The target is a DUF6894 family protein from Pararhizobium haloflavum.

Target sequence: MPIYYFDTIEDTELFPDDEGVELQHADEAEAMARHALADLIRERLLDNHLGSLVIEIRDEQDEPLARFVLTSARVGFNRT

Starting nanobody, numbered sequentially along the chain: EVQLVESGGGLVQPGGSLRLSCAASGSIRRIIIQAWYRQAPGKGRELVAGISSDGETFYADSVKGRFTISRDNAKNTLYLQMNSLRPEDTAVYYCAFLGFRGDGLTFSLYWGQGTLVTVSS

The predicted pose of the binder on its target:
């Protein structure tokens, strides 16, 4: 069964996955990345942490398969 | 640290049913996926079923309609209801939790020690 690796990047800090997850299909790996980002953005927004969150999926050959990017920001309106 | 202990395995006849349990203890923070895997003798480990933090379930094609994953968050316990068992379901069954380790964002996969299921006449 194929192995997929999930690297997380918060702003500029990389959290590499050195263990991997055995999955039958790449679309399962993408669903896991989406679930992970959903859980993480909820936590970050509730802690008032805005910025960039990325999860990149790699295969066993270190080849990137997909990248999921979330960016959050507060935009203020001045002088209106 | 997360510790996972499976139970409920055993010998059962074809067409029978078993319910596996996985009790989780320790620091169970930010778990993303809770899953069951199995490994038959001489074969690789394969995903059987999983459940996400928001309750979405997914199954291997070979078990769809026969197995049901569920959990009890109050007891920190994951279940696998296995119905209509077949000889090819014979394997060691493992629970696995995927989450973020500690306070960082490193993916981590926690495994139980496994419980044997034997389906034979």

All structures and binding effects described here are computed predictions, not measurements.

The first variant, I31R in the nanobody's CDR1, ranks worse than the starting design, which remains the reference. I31 only grazes the target's D39, and the arginine finds no lasting partner. Putting a positive charge near an acidic residue is not enough to make a salt bridge.

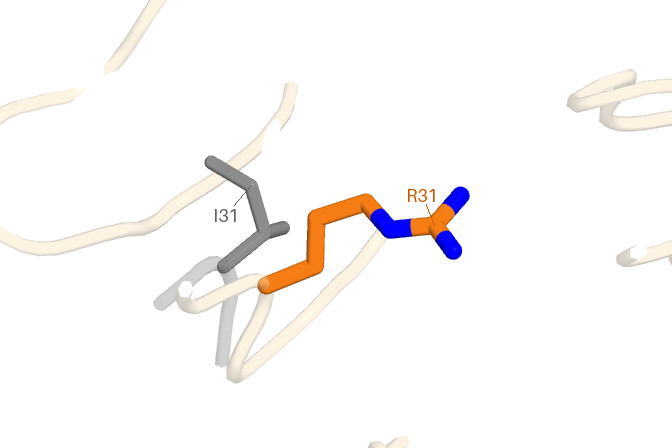
I31R, with the old side chain in gray and the new one in orange; target residues, blue in these close-ups, are too distant to appear here. These views use one predicted model apiece and draw its polar contacts as dashes; only those that persist from model to model count as bonds in the text.

I33N, also in CDR1, brings a large predicted loss. The isoleucine rests against M32 on a target helix, whereas with asparagine the nanobody cannot be placed reliably. A polar amide is probably a poor substitute for a hydrocarbon side chain beside methionine.

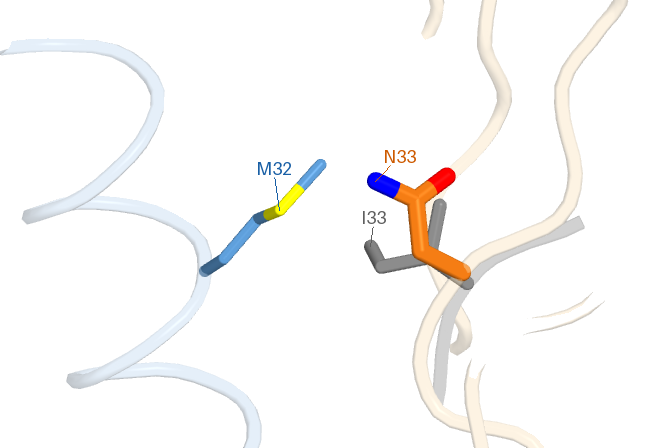
I33N beside the target's M32.

With D54S in CDR2, computed binding goes up. The aspartate just brushes the target's H35, and the serine makes no persistent contact, so no new interaction explains the gain. Removing a charge from the rim of the interface may help. This variant becomes the reference.

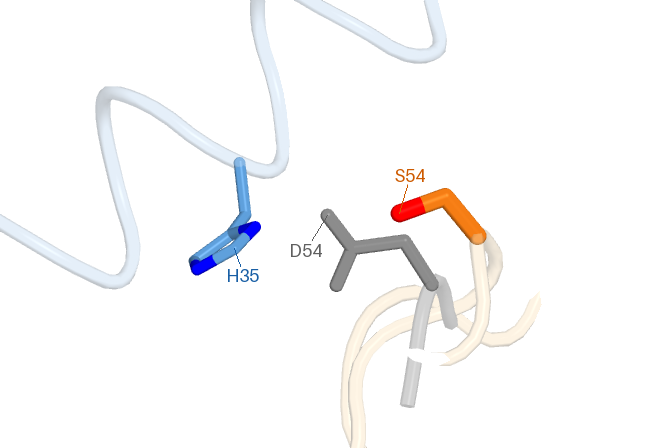
D54S with the target's H35.

I33S makes a far poorer predicted binder. In the reference, I33 lies against both M32 and H35 of the target, but the serine variant has no dependable binding mode. Serine is small and polar, and likely cannot cover this stretch of helix.

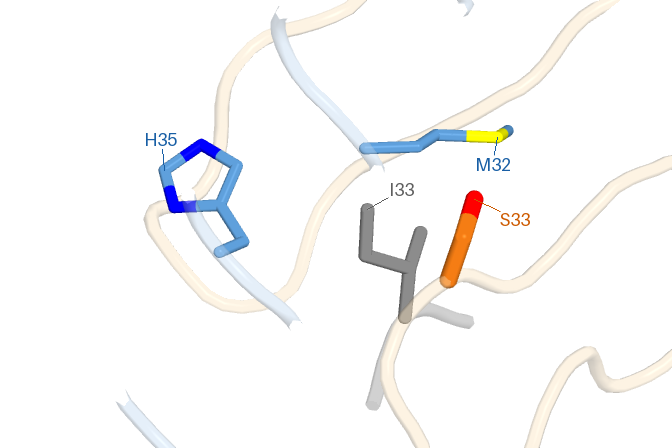
I33S with M32 and H35 of the target.

The CDR2 mutation E56S ranks worse. The glutamate leans on the target's H35, while the shorter serine makes no lasting contact, and the binder's S52 loses touch with H35 too. A salt bridge appears between binder R101 and target D18, apparently too little to make up for the reduced packing.

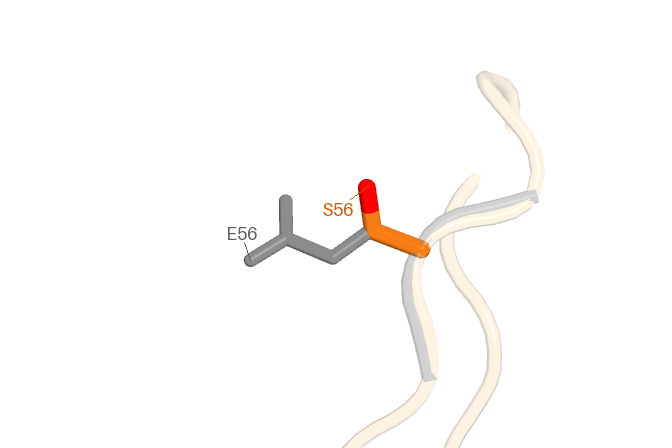
E56S, with the old binder laid onto the new pose and no target residue near enough to draw.

F107Y in CDR3 sends computed binding sharply down. The phenylalanine nestles among the target's F6, A36 and I55, and the tyrosine variant yields no trustworthy complex. The only addition is a hydroxyl, which suggests that this hydrophobic pocket lacks either the room or a suitable hydrogen-bond partner for it.

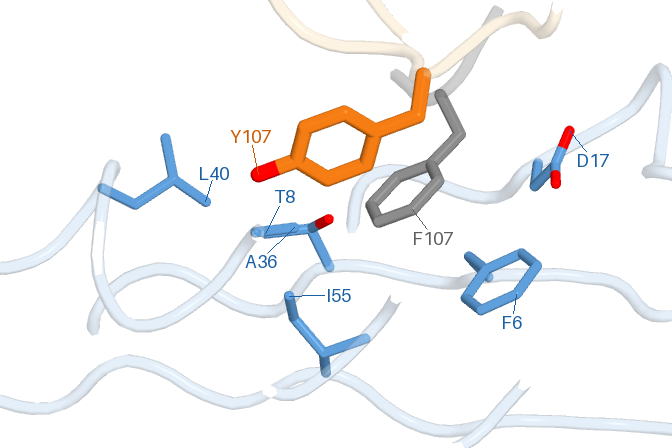
F107Y among the target's F6, T8, D17, A36, L40 and I55.

The same exchange in CDR2, F58Y, is a predicted loss. F58 has only a glancing contact with the target's H35, and tyrosine does not maintain it. So small a change in contacts does not clearly explain the result.

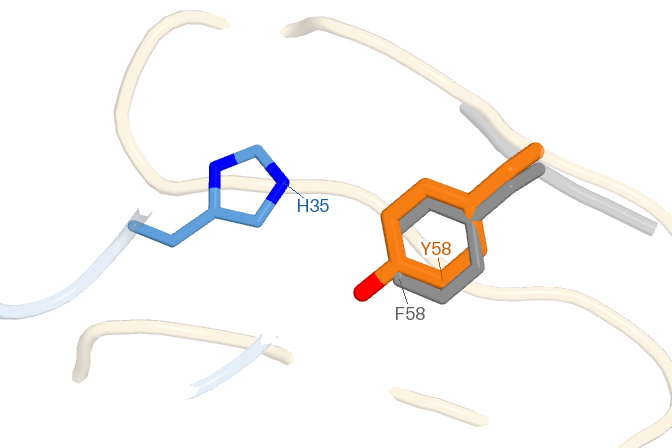
F58Y next to the target's H35.

I33T/Q34M in CDR1 ranks far worse. Threonine trades the isoleucine's packing against target M32 and H35 for a hydrogen bond to target D39, while binder position 34 stays off the target either way. The binder's I32 also loses H35, though its R101 gains a salt bridge to target D18. Lost nonpolar packing would fit the earlier results at position 33, but this variant does not separate the two mutations.

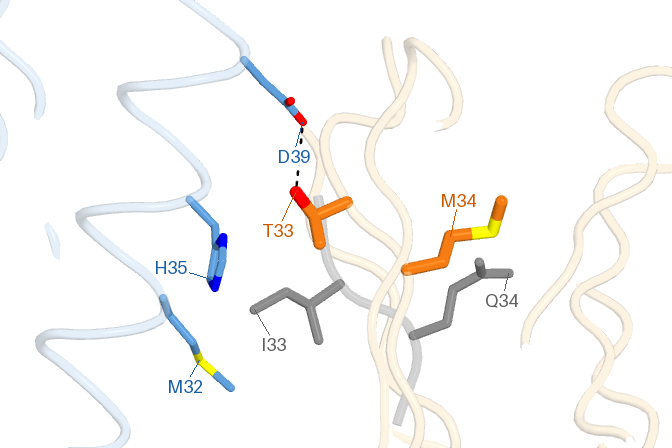
I33T/Q34M with the target's M32, H35 and D39.

I33L is a poorer predicted binder than the reference. Leucine keeps the contact with target H35 but gives up M32, and the binder's S52 comes away from H35. Binder R30 moves clear of the target's like-charged R44 and engages D39 and E43, without rescuing the variant. Leucine costs less than the polar replacements, suggesting that both hydrophobicity and isoleucine's particular branching matter here.

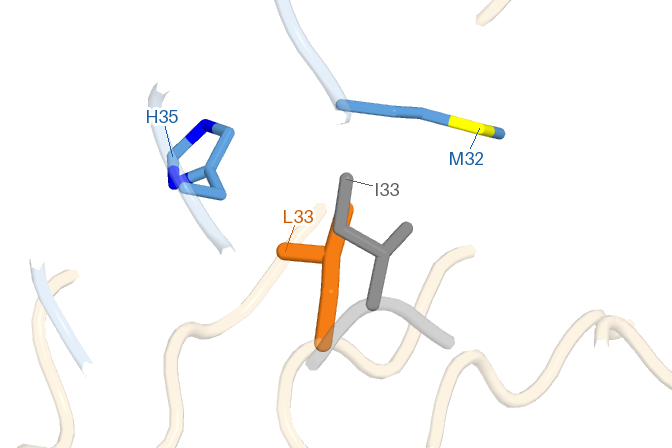
I33L alongside the target's M32 and H35.

Pairing mutations in CDR2 and CDR3, F58V/L105D produces a large predicted loss. In the reference, F58 merely skims target H35, whereas L105 sits among the target's T8, E10, F15 and L40 and hydrogen-bonds to T8 through its backbone. The variant has no reliable placement. Aspartate is the likelier culprit, since it would put a negative charge beside E10 in partly nonpolar surroundings, but the valine may contribute.

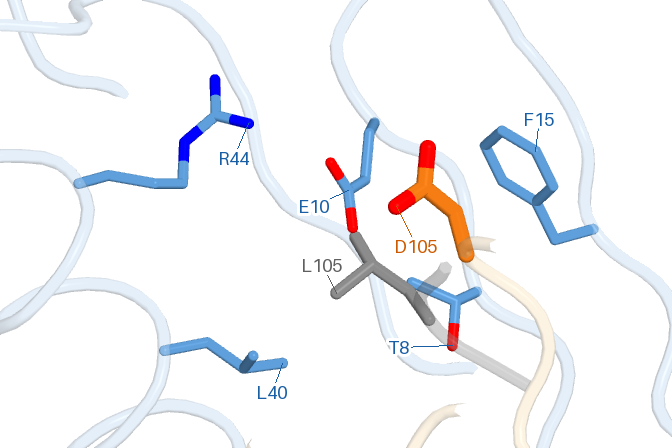
L105D amid the target's T8, E10, F15, L40 and R44.

F100W/G102D in CDR3 ranks better. F100 contacts the target's L40; the larger tryptophan keeps that contact, reaches A36 and hydrogen-bonds to D39. Position 102 has no stable partner before or after. The pose shifts, bringing binder I32 against target D39 and binder R101 against target E19, and adding a backbone hydrogen bond from framework R45 to target Q24. Binder R30 moves away from target R44, while binder I33 and S52 lose target M32 and H35, respectively.

Tryptophan offers both a broad ring and an NH donor, a plausible match for a helix with nonpolar residues beside an aspartate. Still, the gain belongs to the pair, and both mutations join D54S in the reference.

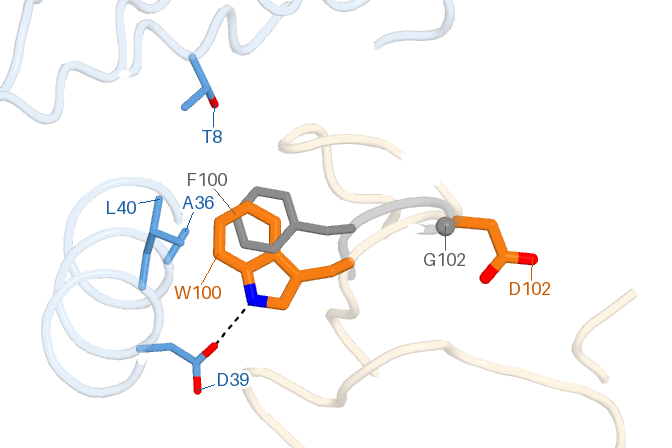
F100W/G102D with the target's T8, A36, D39 and L40.

Computed binding falls steeply with F58L/W100P. In the reference, F58 now rests on target H35 and W100 engages A36, D39 and L40, but the variant's position on the target is uncertain. Proline has neither the aromatic surface nor the hydrogen-bond donor, and may bend CDR3 as well. Its effect cannot be disentangled from that of F58L.

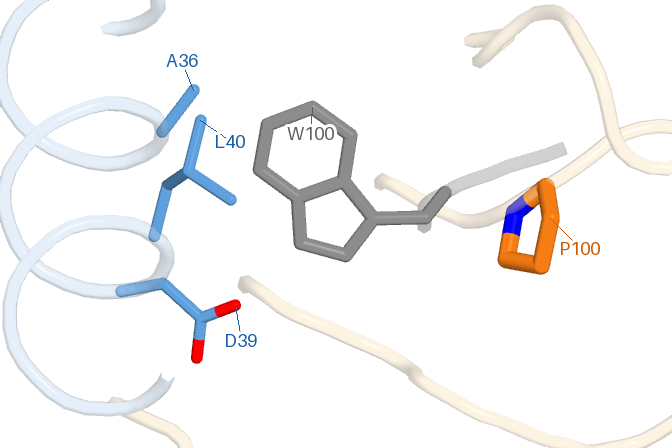
W100P, with the variant laid onto the earlier design's pose, beside the target's A36, D39 and L40.

R30F/L105F, spanning CDR1 and CDR3, is a much poorer predicted binder. It removes the arginine that forms a salt bridge with target E43 and replaces the leucine seated among target T8, E10, F15 and L40. No convincing complex results. The ring may be too bulky for the leucine's site, though either mutation could be responsible.

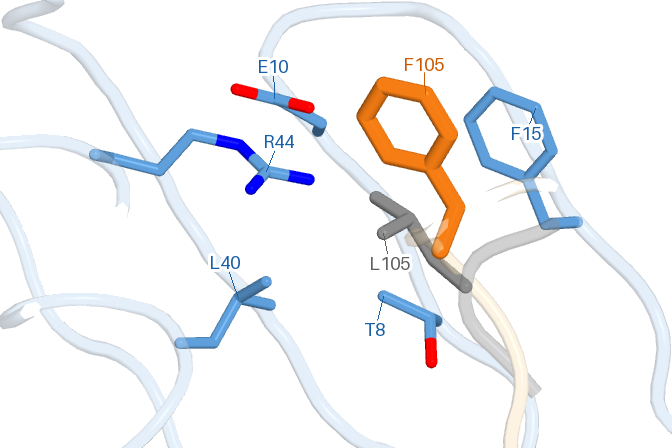
L105F surrounded by the target's T8, E10, F15, L40 and R44.

S54A leaves computed binding essentially unchanged, so the reference keeps serine. Both residues make only light contact with the target's R42, and the serine hydroxyl seems to contribute little at this edge of CDR2.

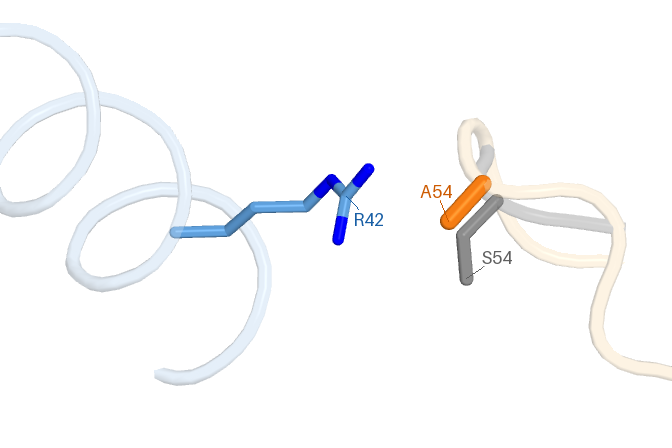
S54A near the target's R42.

G99K in CDR3 delivers a predicted gain and is carried into the reference. Neither glycine nor lysine holds a contact with the target, and two links disappear: binder R30 to target E43, and binder R45 to target Q24. The contacts therefore do not explain the gain. Lysine might restrain the loop or complement the target's overall negative charge.

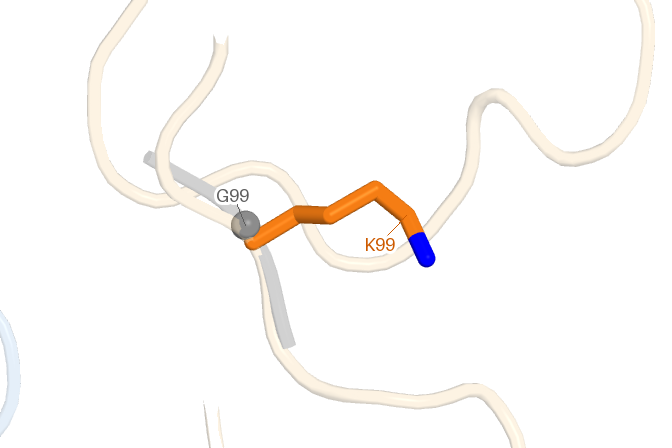
G99K, with no target residue close enough to show.

On this reference, E56S ranks about the same and is not kept. Neither side chain engages the target now. The mutation was a predicted loss when E56 lay against the target's H35, so its cost appears to depend on whether that contact is present.

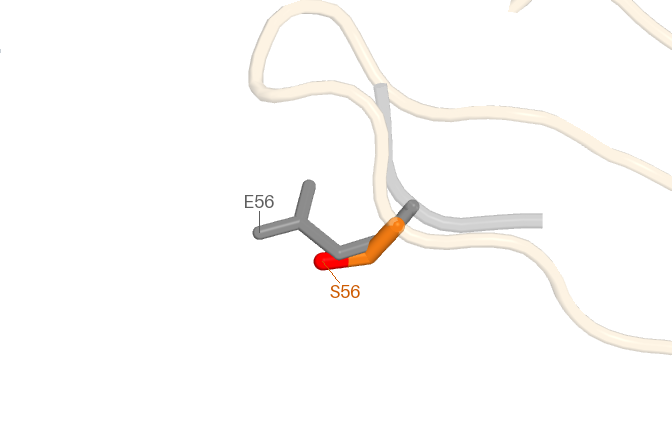
E56S, with no target residue within drawing range.

F107L makes little difference to predicted binding, and phenylalanine stays. Leucine preserves the contacts with target F6 and A36 while losing M32, and the binder's T106 parts from target F15. Set beside the tyrosine result on an earlier reference, this suggests that the pocket needs a nonpolar side chain more than an aromatic one.

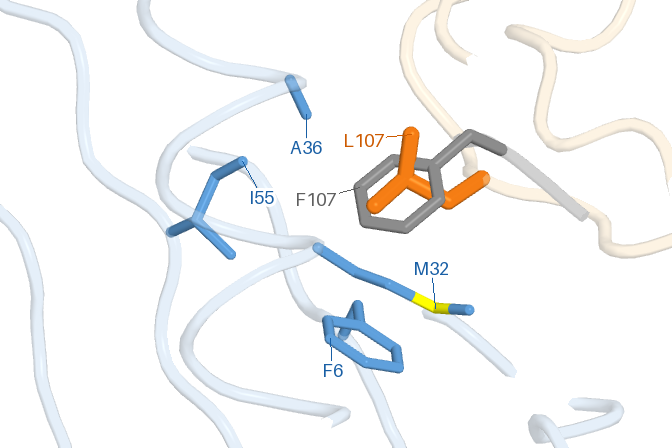
F107L among the target's F6, M32, A36 and I55.

R29S/Q34M in CDR1 ranks roughly level with the reference and is not adopted. Neither position has a lasting contact with the target, before or after. Tolerance of methionine here hints that threonine was the main problem in I33T/Q34M, although the backgrounds differ.

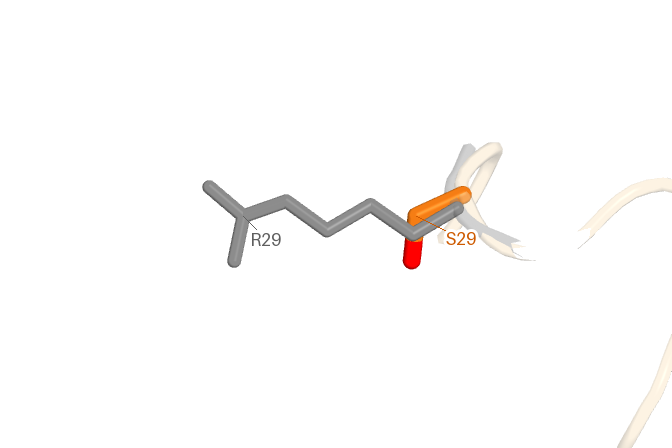
R29S, with no target residue near enough to appear.

The best design is D54S/G99K/F100W/G102D. It ranks far better than the starting nanobody, and its interface is predicted with confidence.

Final sequence: EVQLVESGGGLVQPGGSLRLSCAASGSIRRIIIQAWYRQAPGKGRELVAGISSSGETFYADSVKGRFTISRDNAKNTLYLQMNSLRPEDTAVYYCAFLKWRDDGLTFSLYWGQGTLVTVSS

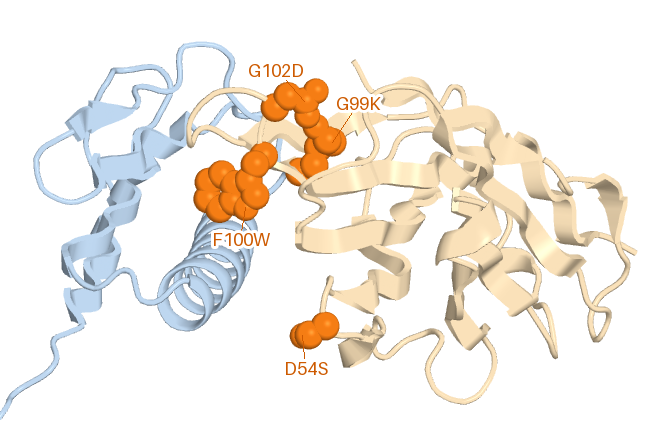
The whole final complex, with the target in pale blue, the binder in pale orange and the side chains that differ from the start as orange spheres.

The predictions favor a binder that covers the target's helical face, from M32 to L40, and the neighboring strands with well-fitted hydrophobic side chains. In CDR1, I32 and I33 lie on the helix, and isoleucine outranks every alternative tried at 33. In CDR2, S53 hydrogen-bonds to target D39 and F58 rests against target H35.

CDR3 supplies much of the rest. The favored combination has tryptophan at 100 spanning target A36, D39 and L40, leucine at 105 against target T8, E10, F15 and L40, and phenylalanine or leucine at 107 beside target F6 and A36. Binder L98 and L109 cover target M32 and V21, and binder R101 forms a salt bridge with target E19. Outside the main contacts, the predictions prefer a small neutral residue at 54 and lysine over glycine at 99, while D102 is supported only together with W100.

The binder changes to avoid, by these predictions, are polar residues at 33 and tyrosine at 58 or 107. Proline at 100 and aspartate or phenylalanine at 105 also look risky, though each was tried only alongside another mutation.